# Designing a nanobody against a DUF488 protein

The target is a bacterial DUF488 domain-containing protein, possibly represented here by a single domain. Its site spans an N-terminal strand, helical surfaces and the C-terminal end.

Target sequence: MSRHSCRLGVKRVYELPEGSDGTRVLVDRIWPRGLTKEHASVDVWLKDIAPSGGLRTWFGHDRNRWREFHKRYFEELRANRAAVEHLTNLALTGKVTLLFGAHDTKRNNAVVLADYLAAR

Starting nanobody (VHH): DVQLVESGGGLVQAGGSLRLSCAASGFTDNKLGMYWGRQAPGKGREWVSDINWDGSDKYYASSVKGRFTISRDNAKNTLYLQMNNLKPEDTALYYCVKIERVGVVYELVWGQGTQVTVSS

Folding the sequences together gives this model.
Amino acid sequence: MSRHSCRLGVKRVYELPEGSDGTRVLVDRIWPRGLTKEHASVDVWLKDIAPSGGLRTWFGHDRNRWREFHKRYFEELRANRAAVEHLTNLALTGKVTLLFGAHDTKRNNAVVLADYLAAR
Amino acid sequence: DVQLVESGGGLVQAGGSLRLSCAASGFTDNKLGMYWGRQAPGKGREWVSDINWDGSDKYYASSVKGRFTISRDNAKNTLYLQMNNLKPEDTALYYCVKIERVGVVYELVWGQGTQVTVSS
């Protein structure tokens, strides 16, 4: 009868922070250009969960590489227990919004990460 | 709508064992993962263990590794947690979590939980 829930969302780090974001977790390896820590309102920078530098460079935001990027980042996440555990604990304690810098809001590392947490 | 019903908790002496169950219903995607979490008195929620949809990947928090075993029976839509060598610090409300896709976001859903109390 009783139902408890909270959201796990994704949002571009350049969008305005909102109180409804909950814990704001940046999941990029590189800090977003043009934002100070105060203006970005990032609660946790979990850079170790980001795709490897090689994978990020290879993907290069190439839409033709999206399915392979998704697959390879899943494999990296399976091997990255410490970072995944940290994020899982955050998500269990309350609402989390995953922040990313990429321009493509549909095909980026934060979307893959949310899919990974849901698929476990 | 998703329903999660935990059972199997109780009072047990240190060193004892319990087996928790979580019956899940109302979801449409059986390829999503399931989690066990717990909340000790006066503390935040803590991830305990998770298992992917086909049971091939199982993970445990360091505090329970070697003592707890997660499993699932997809025919019954039921998640299990076998807890051995229980300690007073395992005392908590234990709950299962399922992640569901809700439109373009994910939602973590959990039940009322089942109380585990370990006396010394």

Numbering runs sequentially along each chain, and all substitutions are in the binder. Every structure and binding verdict here comes from computation rather than measurement.

## Mutant 1

Are tyrosine in place of Arg101 and asparagine in place of Val109 a gain or a loss for binding?

Prediction: Seemingly neither; the start remains the running best.

CDR3 position 101 loses its salt bridge to target Asp115, while position 109 still only grazes the target's N-terminus. New bridges from binder Asp50 and Asp57 to target arginines may compensate.

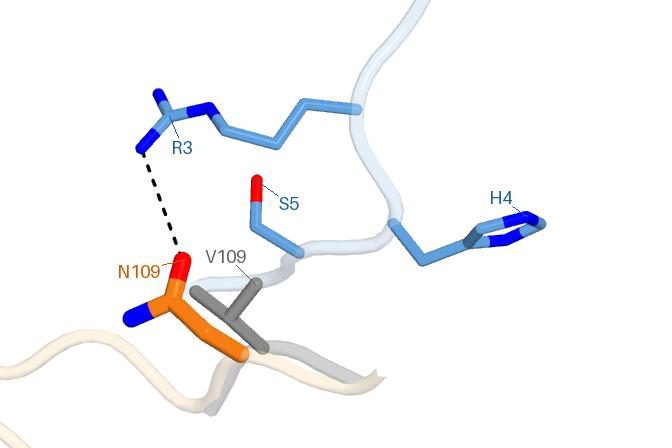
Asparagine (orange) in place of Val109 (gray), with target Arg3, His4 and Ser5 (blue). Each close-up shows one of several predicted models, with close polar atoms joined by dashes; only those that persist from model to model count as bonds in the text.

## Mutant 2

Assume glutamine in place of Asn52. Is binding predicted to drop?

Prediction: No, it stays about level, and the substitution is not kept.

In CDR2, Asn52 rests against target Arg120, which glutamine merely brushes. That packing appears dispensable.

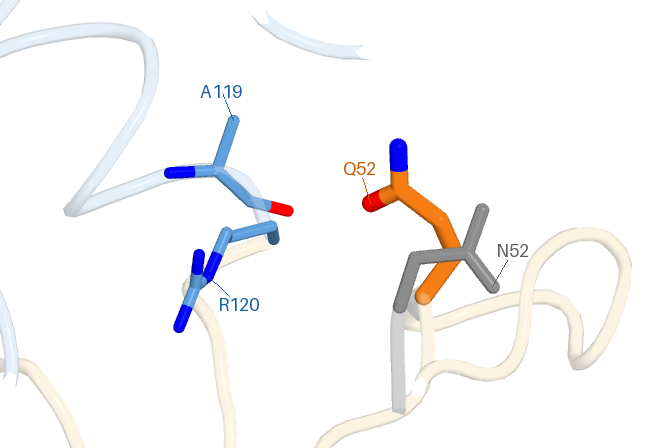
Glutamine in place of Asn52, with target Ala119 and Arg120.

## Mutant 3

Does valine in place of Tyr106 make a stronger binder?

Prediction: No, a far weaker one.

In CDR3, Tyr106 lies against target Leu8, Ala114, Asp115 and Ala118, hydrogen-bonding to Asp115 and the Leu8 backbone. The mutant has no reliable pose, perhaps because short, branched valine offers neither tyrosine's reach nor a polar group.

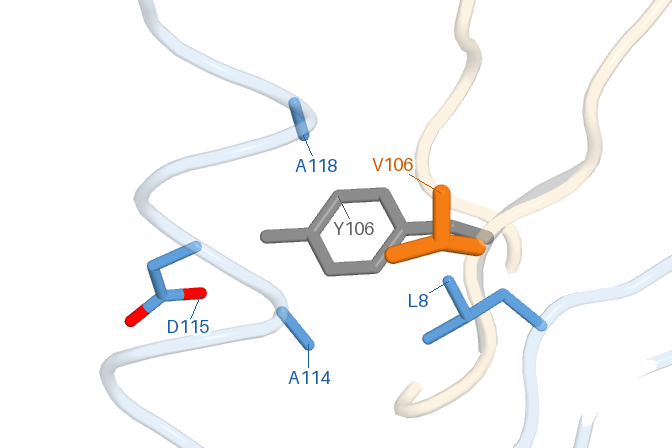
Valine in place of Tyr106, with target Leu8, Ala114, Asp115 and Ala118.

## Mutant 4

How does glutamate in place of Tyr35, with glycine in place of Arg101, compare with the running best?

Prediction: It probably underperforms by a wide margin.

In CDR1, Tyr35 contacts target Thr88 and hydrogen-bonds to the Leu117 backbone. The mutant cannot be placed confidently. Losing the Arg101 bridge is tolerated in mutant 1, so suspicion falls on glutamate, though it is not tested alone.

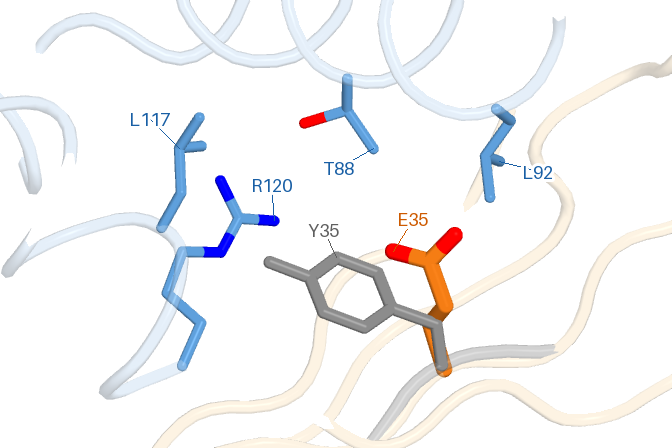
Glutamate in place of Tyr35, overlaid on the earlier pose, with target Thr88 and Leu117.

## Mutant 5

What does aspartate in place of Ile99 do to binding strength?

Prediction: It decreases sharply.

Ile99 in CDR3 sits against target Leu117 and Ala118. No dependable pose emerges with aspartate, plausibly because burying a charge against these nonpolar residues is costly.

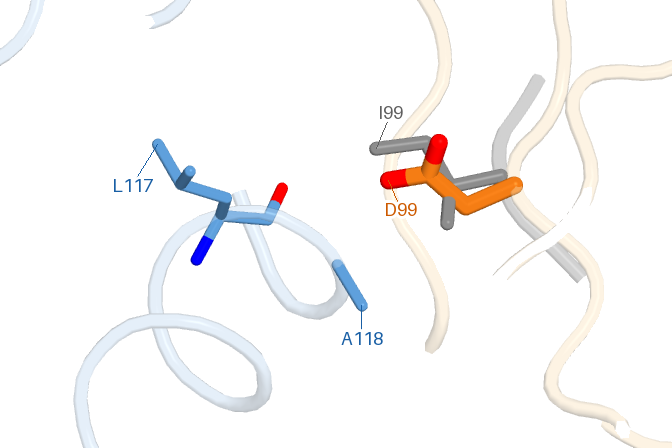
Aspartate in place of Ile99, with target Leu117 and Ala118.

## Mutant 6

Which way does binding move with threonine in place of Asp57, tryptophan in place of Tyr106 and glutamate in place of Leu108?

Prediction: Steeply downward.

Threonine cannot keep the salt bridge to target Arg78, and tryptophan may crowd the Tyr106 site. Glutamate adds charge where leucine meets target Ala91 and pairs backbones with Cys6. The pose is uncertain, and blame cannot be divided.

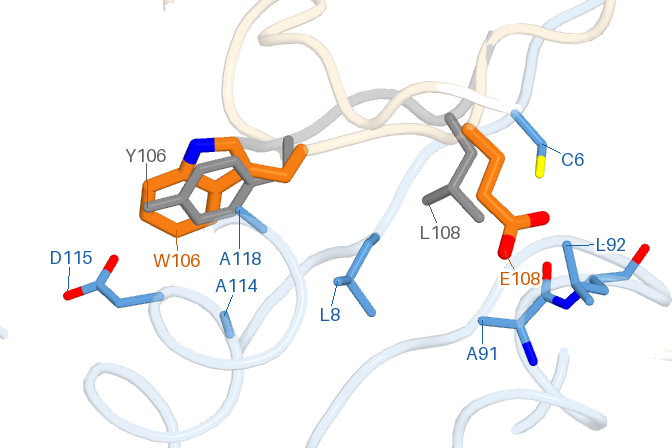
Tryptophan in place of Tyr106 and glutamate in place of Leu108, overlaid on the earlier pose, with target Cys6, Leu8, Ala91 and Asp115.

## Mutant 7

Is asparagine in place of Tyr35 a gain or a loss?

Prediction: Seemingly a large loss.

No convincing complex results. Asparagine can form hydrogen bonds, but is probably too short to both cover target Thr88 and reach the Leu117 backbone.

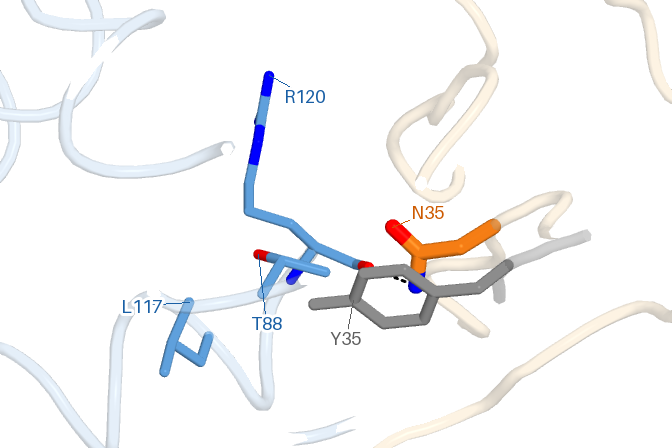
Asparagine in place of Tyr35, with target Thr88, Leu117 and Arg120.

## Mutant 8

Assume tyrosine in place of both Gly33 and Asp57, and phenylalanine in place of Tyr106. Is binding predicted to drop?

Prediction: Yes, greatly.

Bulk arrives where Gly33 makes backbone hydrogen bonds to target Ala118 and Arg120. The charge facing target Arg78 disappears, as does the Tyr106 hydroxyl. Any of these could matter, and the new contacts are unresolved.

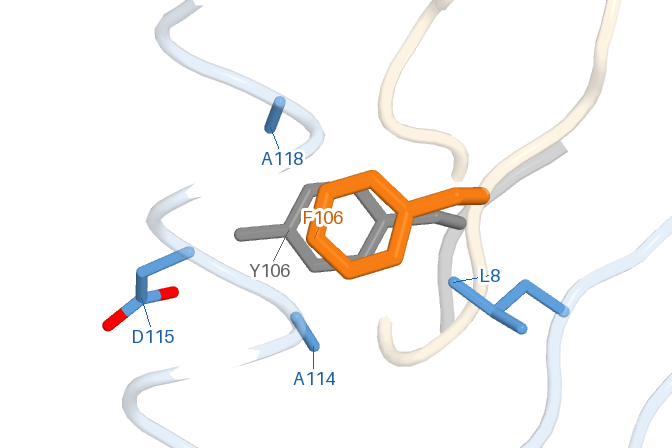
Phenylalanine in place of Tyr106, with target Leu8, Ala114, Asp115 and Ala118.

## Mutant 9

Do leucine in place of Ile99 and proline in place of Val104 make a stronger binder?

Prediction: No, a much weaker one.

Val104 has no lasting target contact, but proline could distort CDR3. Alternatively, leucine may fit target Leu117 and Ala118 poorly. There is no trustworthy pose to distinguish these explanations.

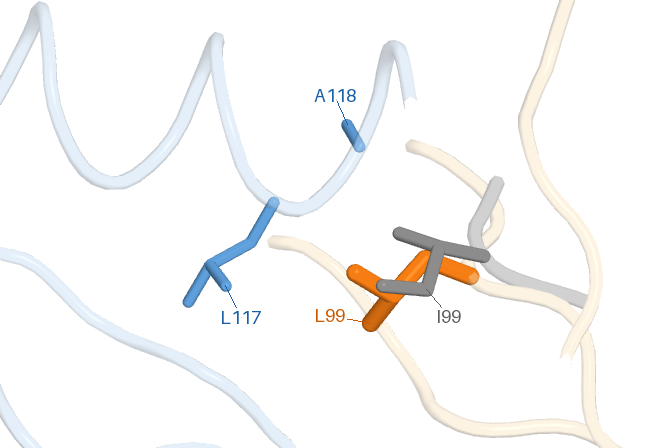
Leucine in place of Ile99, with target Leu117 and Ala118.

## Mutant 10

How does a mutant with glutamate in place of Asp57, glycine in place of Ile99 and asparagine in place of Tyr106 fare?

Prediction: It probably underperforms the running best, still the starting design.

Glu57 keeps the bridge to target Arg78. Asn106 retains hydrogen bonds to target Leu8 and Asp115 but loses packing against Ala114 and Asp115, while Gly99 scarcely reaches target Ala118. Reduced packing is the likely cost.

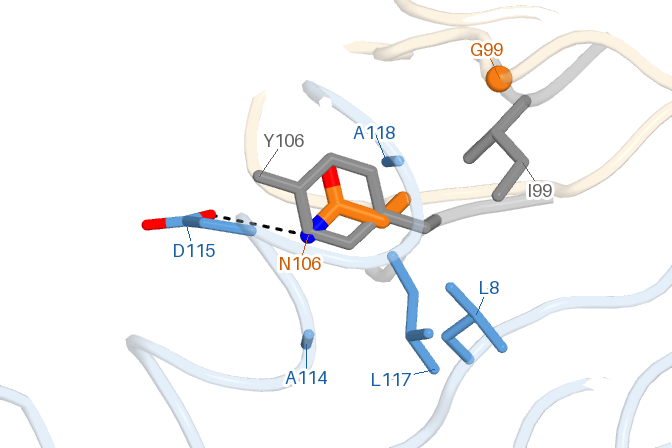
Asparagine in place of Tyr106 and glycine in place of Ile99, with target Leu8, Asp115, Leu117 and Ala118.

## Mutant 11

How do phenylalanine in place of Tyr35, histidine in place of Tyr59 and tyrosine in place of Arg101 affect binding strength?

Prediction: It increases, making this the running best.

Phe35 gives up the hydrogen bond to target Leu117 but touches Leu92 as well as Thr88. His59 keeps contact with target Arg81, which gains a bridge to binder Asp50. Position 101 loses its bridge to target Asp115. No single substitution can take the credit.

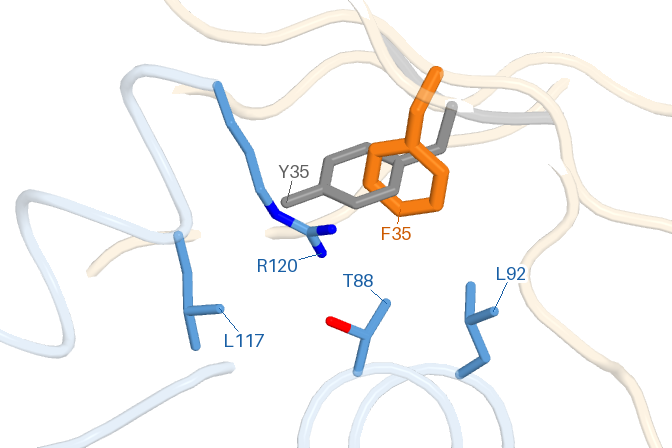
Phenylalanine in place of Tyr35, with target Thr88, Leu92 and Leu117.

## Mutant 12

Which way does binding move with alanine in place of Gly33 and glutamate in place of Asp57?

Prediction: Upward, and both carry forward.

Gly33 only skims the target in the running best, whereas Ala33 forms a backbone hydrogen bond with target Ala118. Glu57 preserves the bridge to target Arg78, while binder Met34 loses its backbone bond to target Arg120. Either substitution could be responsible.

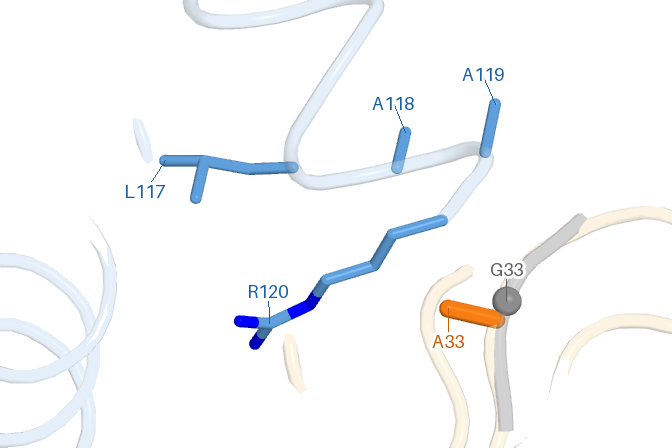
Alanine in place of Gly33, with target Leu117 through Arg120.

## Mutant 13

Is tyrosine in place of Phe35 a gain or a loss?

Prediction: Seemingly a gain, and the new running best.

Tyrosine restores the hydrogen bond to the target's Leu117 backbone and adds contact with Arg120, while still covering Thr88 and Leu92. The hydroxyl is the only chemical difference, which suggests that mutant 11 owes its gain to its other substitutions.

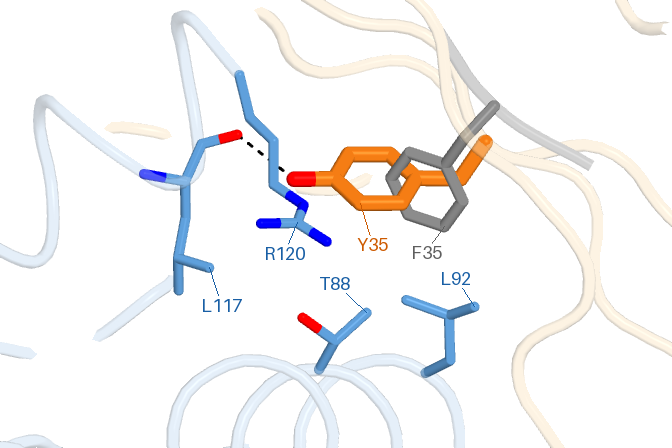
Tyrosine in place of Phe35, with target Thr88, Leu92, Leu117 and Arg120.

## Mutant 14

Assume phenylalanine in place of Ala33 and tyrosine in place of both Asp50 and Ile99. Is binding predicted to drop?

Prediction: Yes, severely.

Ala33 and Ile99 meet target Ala118, and Asp50 forms a salt bridge with target Arg120. The mutant finds no credible pose, possibly through crowding by the rings or loss of that bridge.

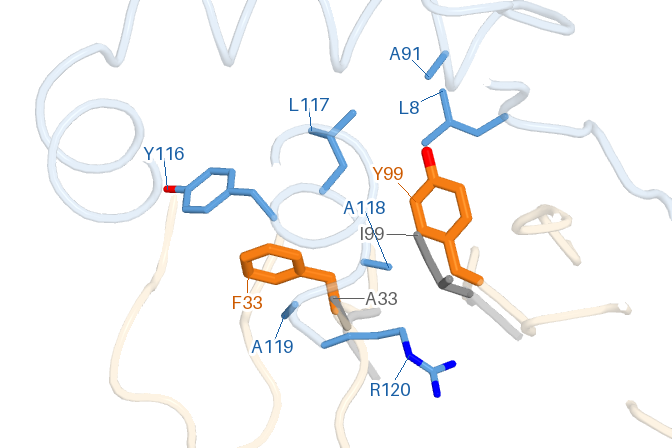
Phenylalanine in place of Ala33 and tyrosine in place of Ile99, with target Leu117, Ala118 and Arg120.

## Mutant 15

Does serine in place of Tyr35 make a stronger binder?

Prediction: No, a far weaker one.

Its placement is uncertain. Serine keeps a hydroxyl, but presumably cannot reach the target's Leu117 backbone or fill the space beside Thr88, Leu92 and Arg120.

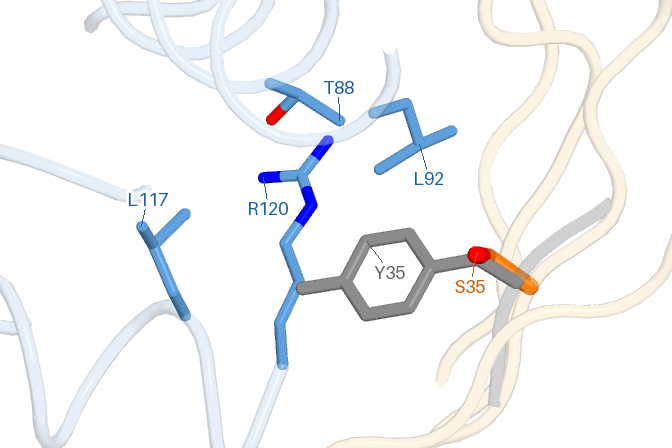
Serine in place of Tyr35, overlaid on the earlier pose, with target Thr88, Leu92 and Leu117.

## Mutant 16

How does glutamate in place of Tyr35, with tyrosine in place of Glu57, compare with the running best?

Prediction: It probably falls far short.

The ring beside target Thr88 and Leu92 is removed, along with the charge paired with target Arg78. Both losses may contribute, and no reliable pose remains.

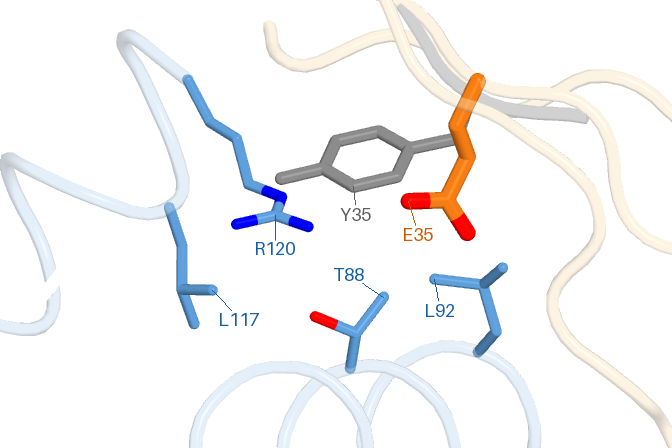
Glutamate in place of Tyr35, overlaid on the earlier pose, with target Thr88, Leu92 and Arg120.

## Mutant 17

What do aspartate in place of Asn52 and histidine in place of Val109 do to binding strength?

Prediction: It decreases greatly.

Asp52 settles against target Arg120, which asparagine only grazes, and position 109 shifts from target Arg3 to Ser5. Binder Asp50 and His59 lose packing against Arg120, and binder Tyr35 against target Leu92. These shifts do not clearly explain so large a drop.

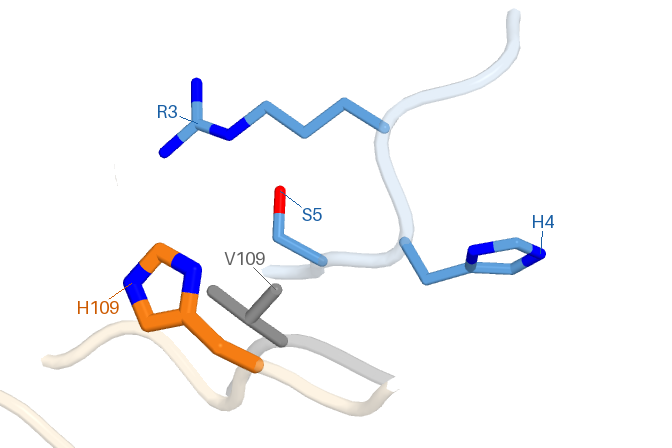
Histidine in place of Val109, with target Arg3, His4 and Ser5.

## What the target wants

Mutant 13 is the overall best, predicted to bind far better than the start. It differs by carrying Ala33, Glu57, His59 and Tyr101.

Final sequence: DVQLVESGGGLVQAGGSLRLSCAASGFTDNKLAMYWGRQAPGKGREWVSDINWDGSEKHYASSVKGRFTISRDNAKNTLYLQMNNLKPEDTALYYCVKIEYVGVVYELVWGQGTQVTVSS

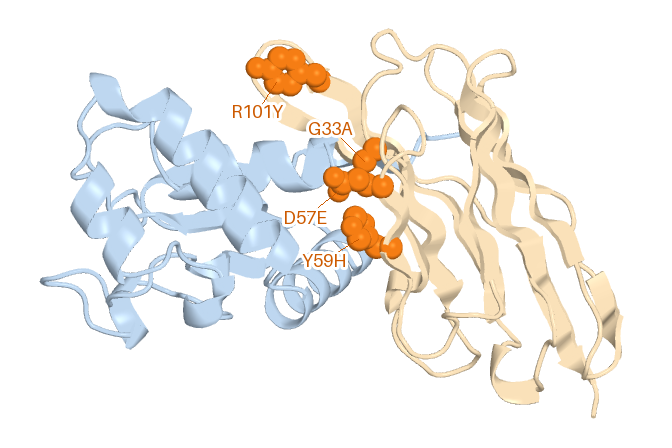
The final complex, with the target pale blue, the binder pale orange and side chains differing from the start as orange spheres.

The predictions favor an aromatic ring at binder position 35, preferably tyrosine, covering target Thr88 and Leu92 and bonding to the Leu117 backbone. They also favor nonpolar Ile99 against target Ala118, and Tyr106 for its combined packing and hydrogen bonding around target Asp115.

The best model pairs acidic binder residues 50 and 57 with target Arg120 and Arg78, respectively, and keeps position 33 small. Binder Tyr106, Leu108 and Trp110 hold the target's N-terminal segment through backbone hydrogen bonds. These features are not tested in isolation.

The predictions disfavor small polar residues at binder position 35, aspartate at 99 and valine at 106. Less certainly, because the substitutions come in combinations, they discourage glutamate at 35 or 108, rings at 33, 50 or 57, proline at 104, and Asp52 together with His109.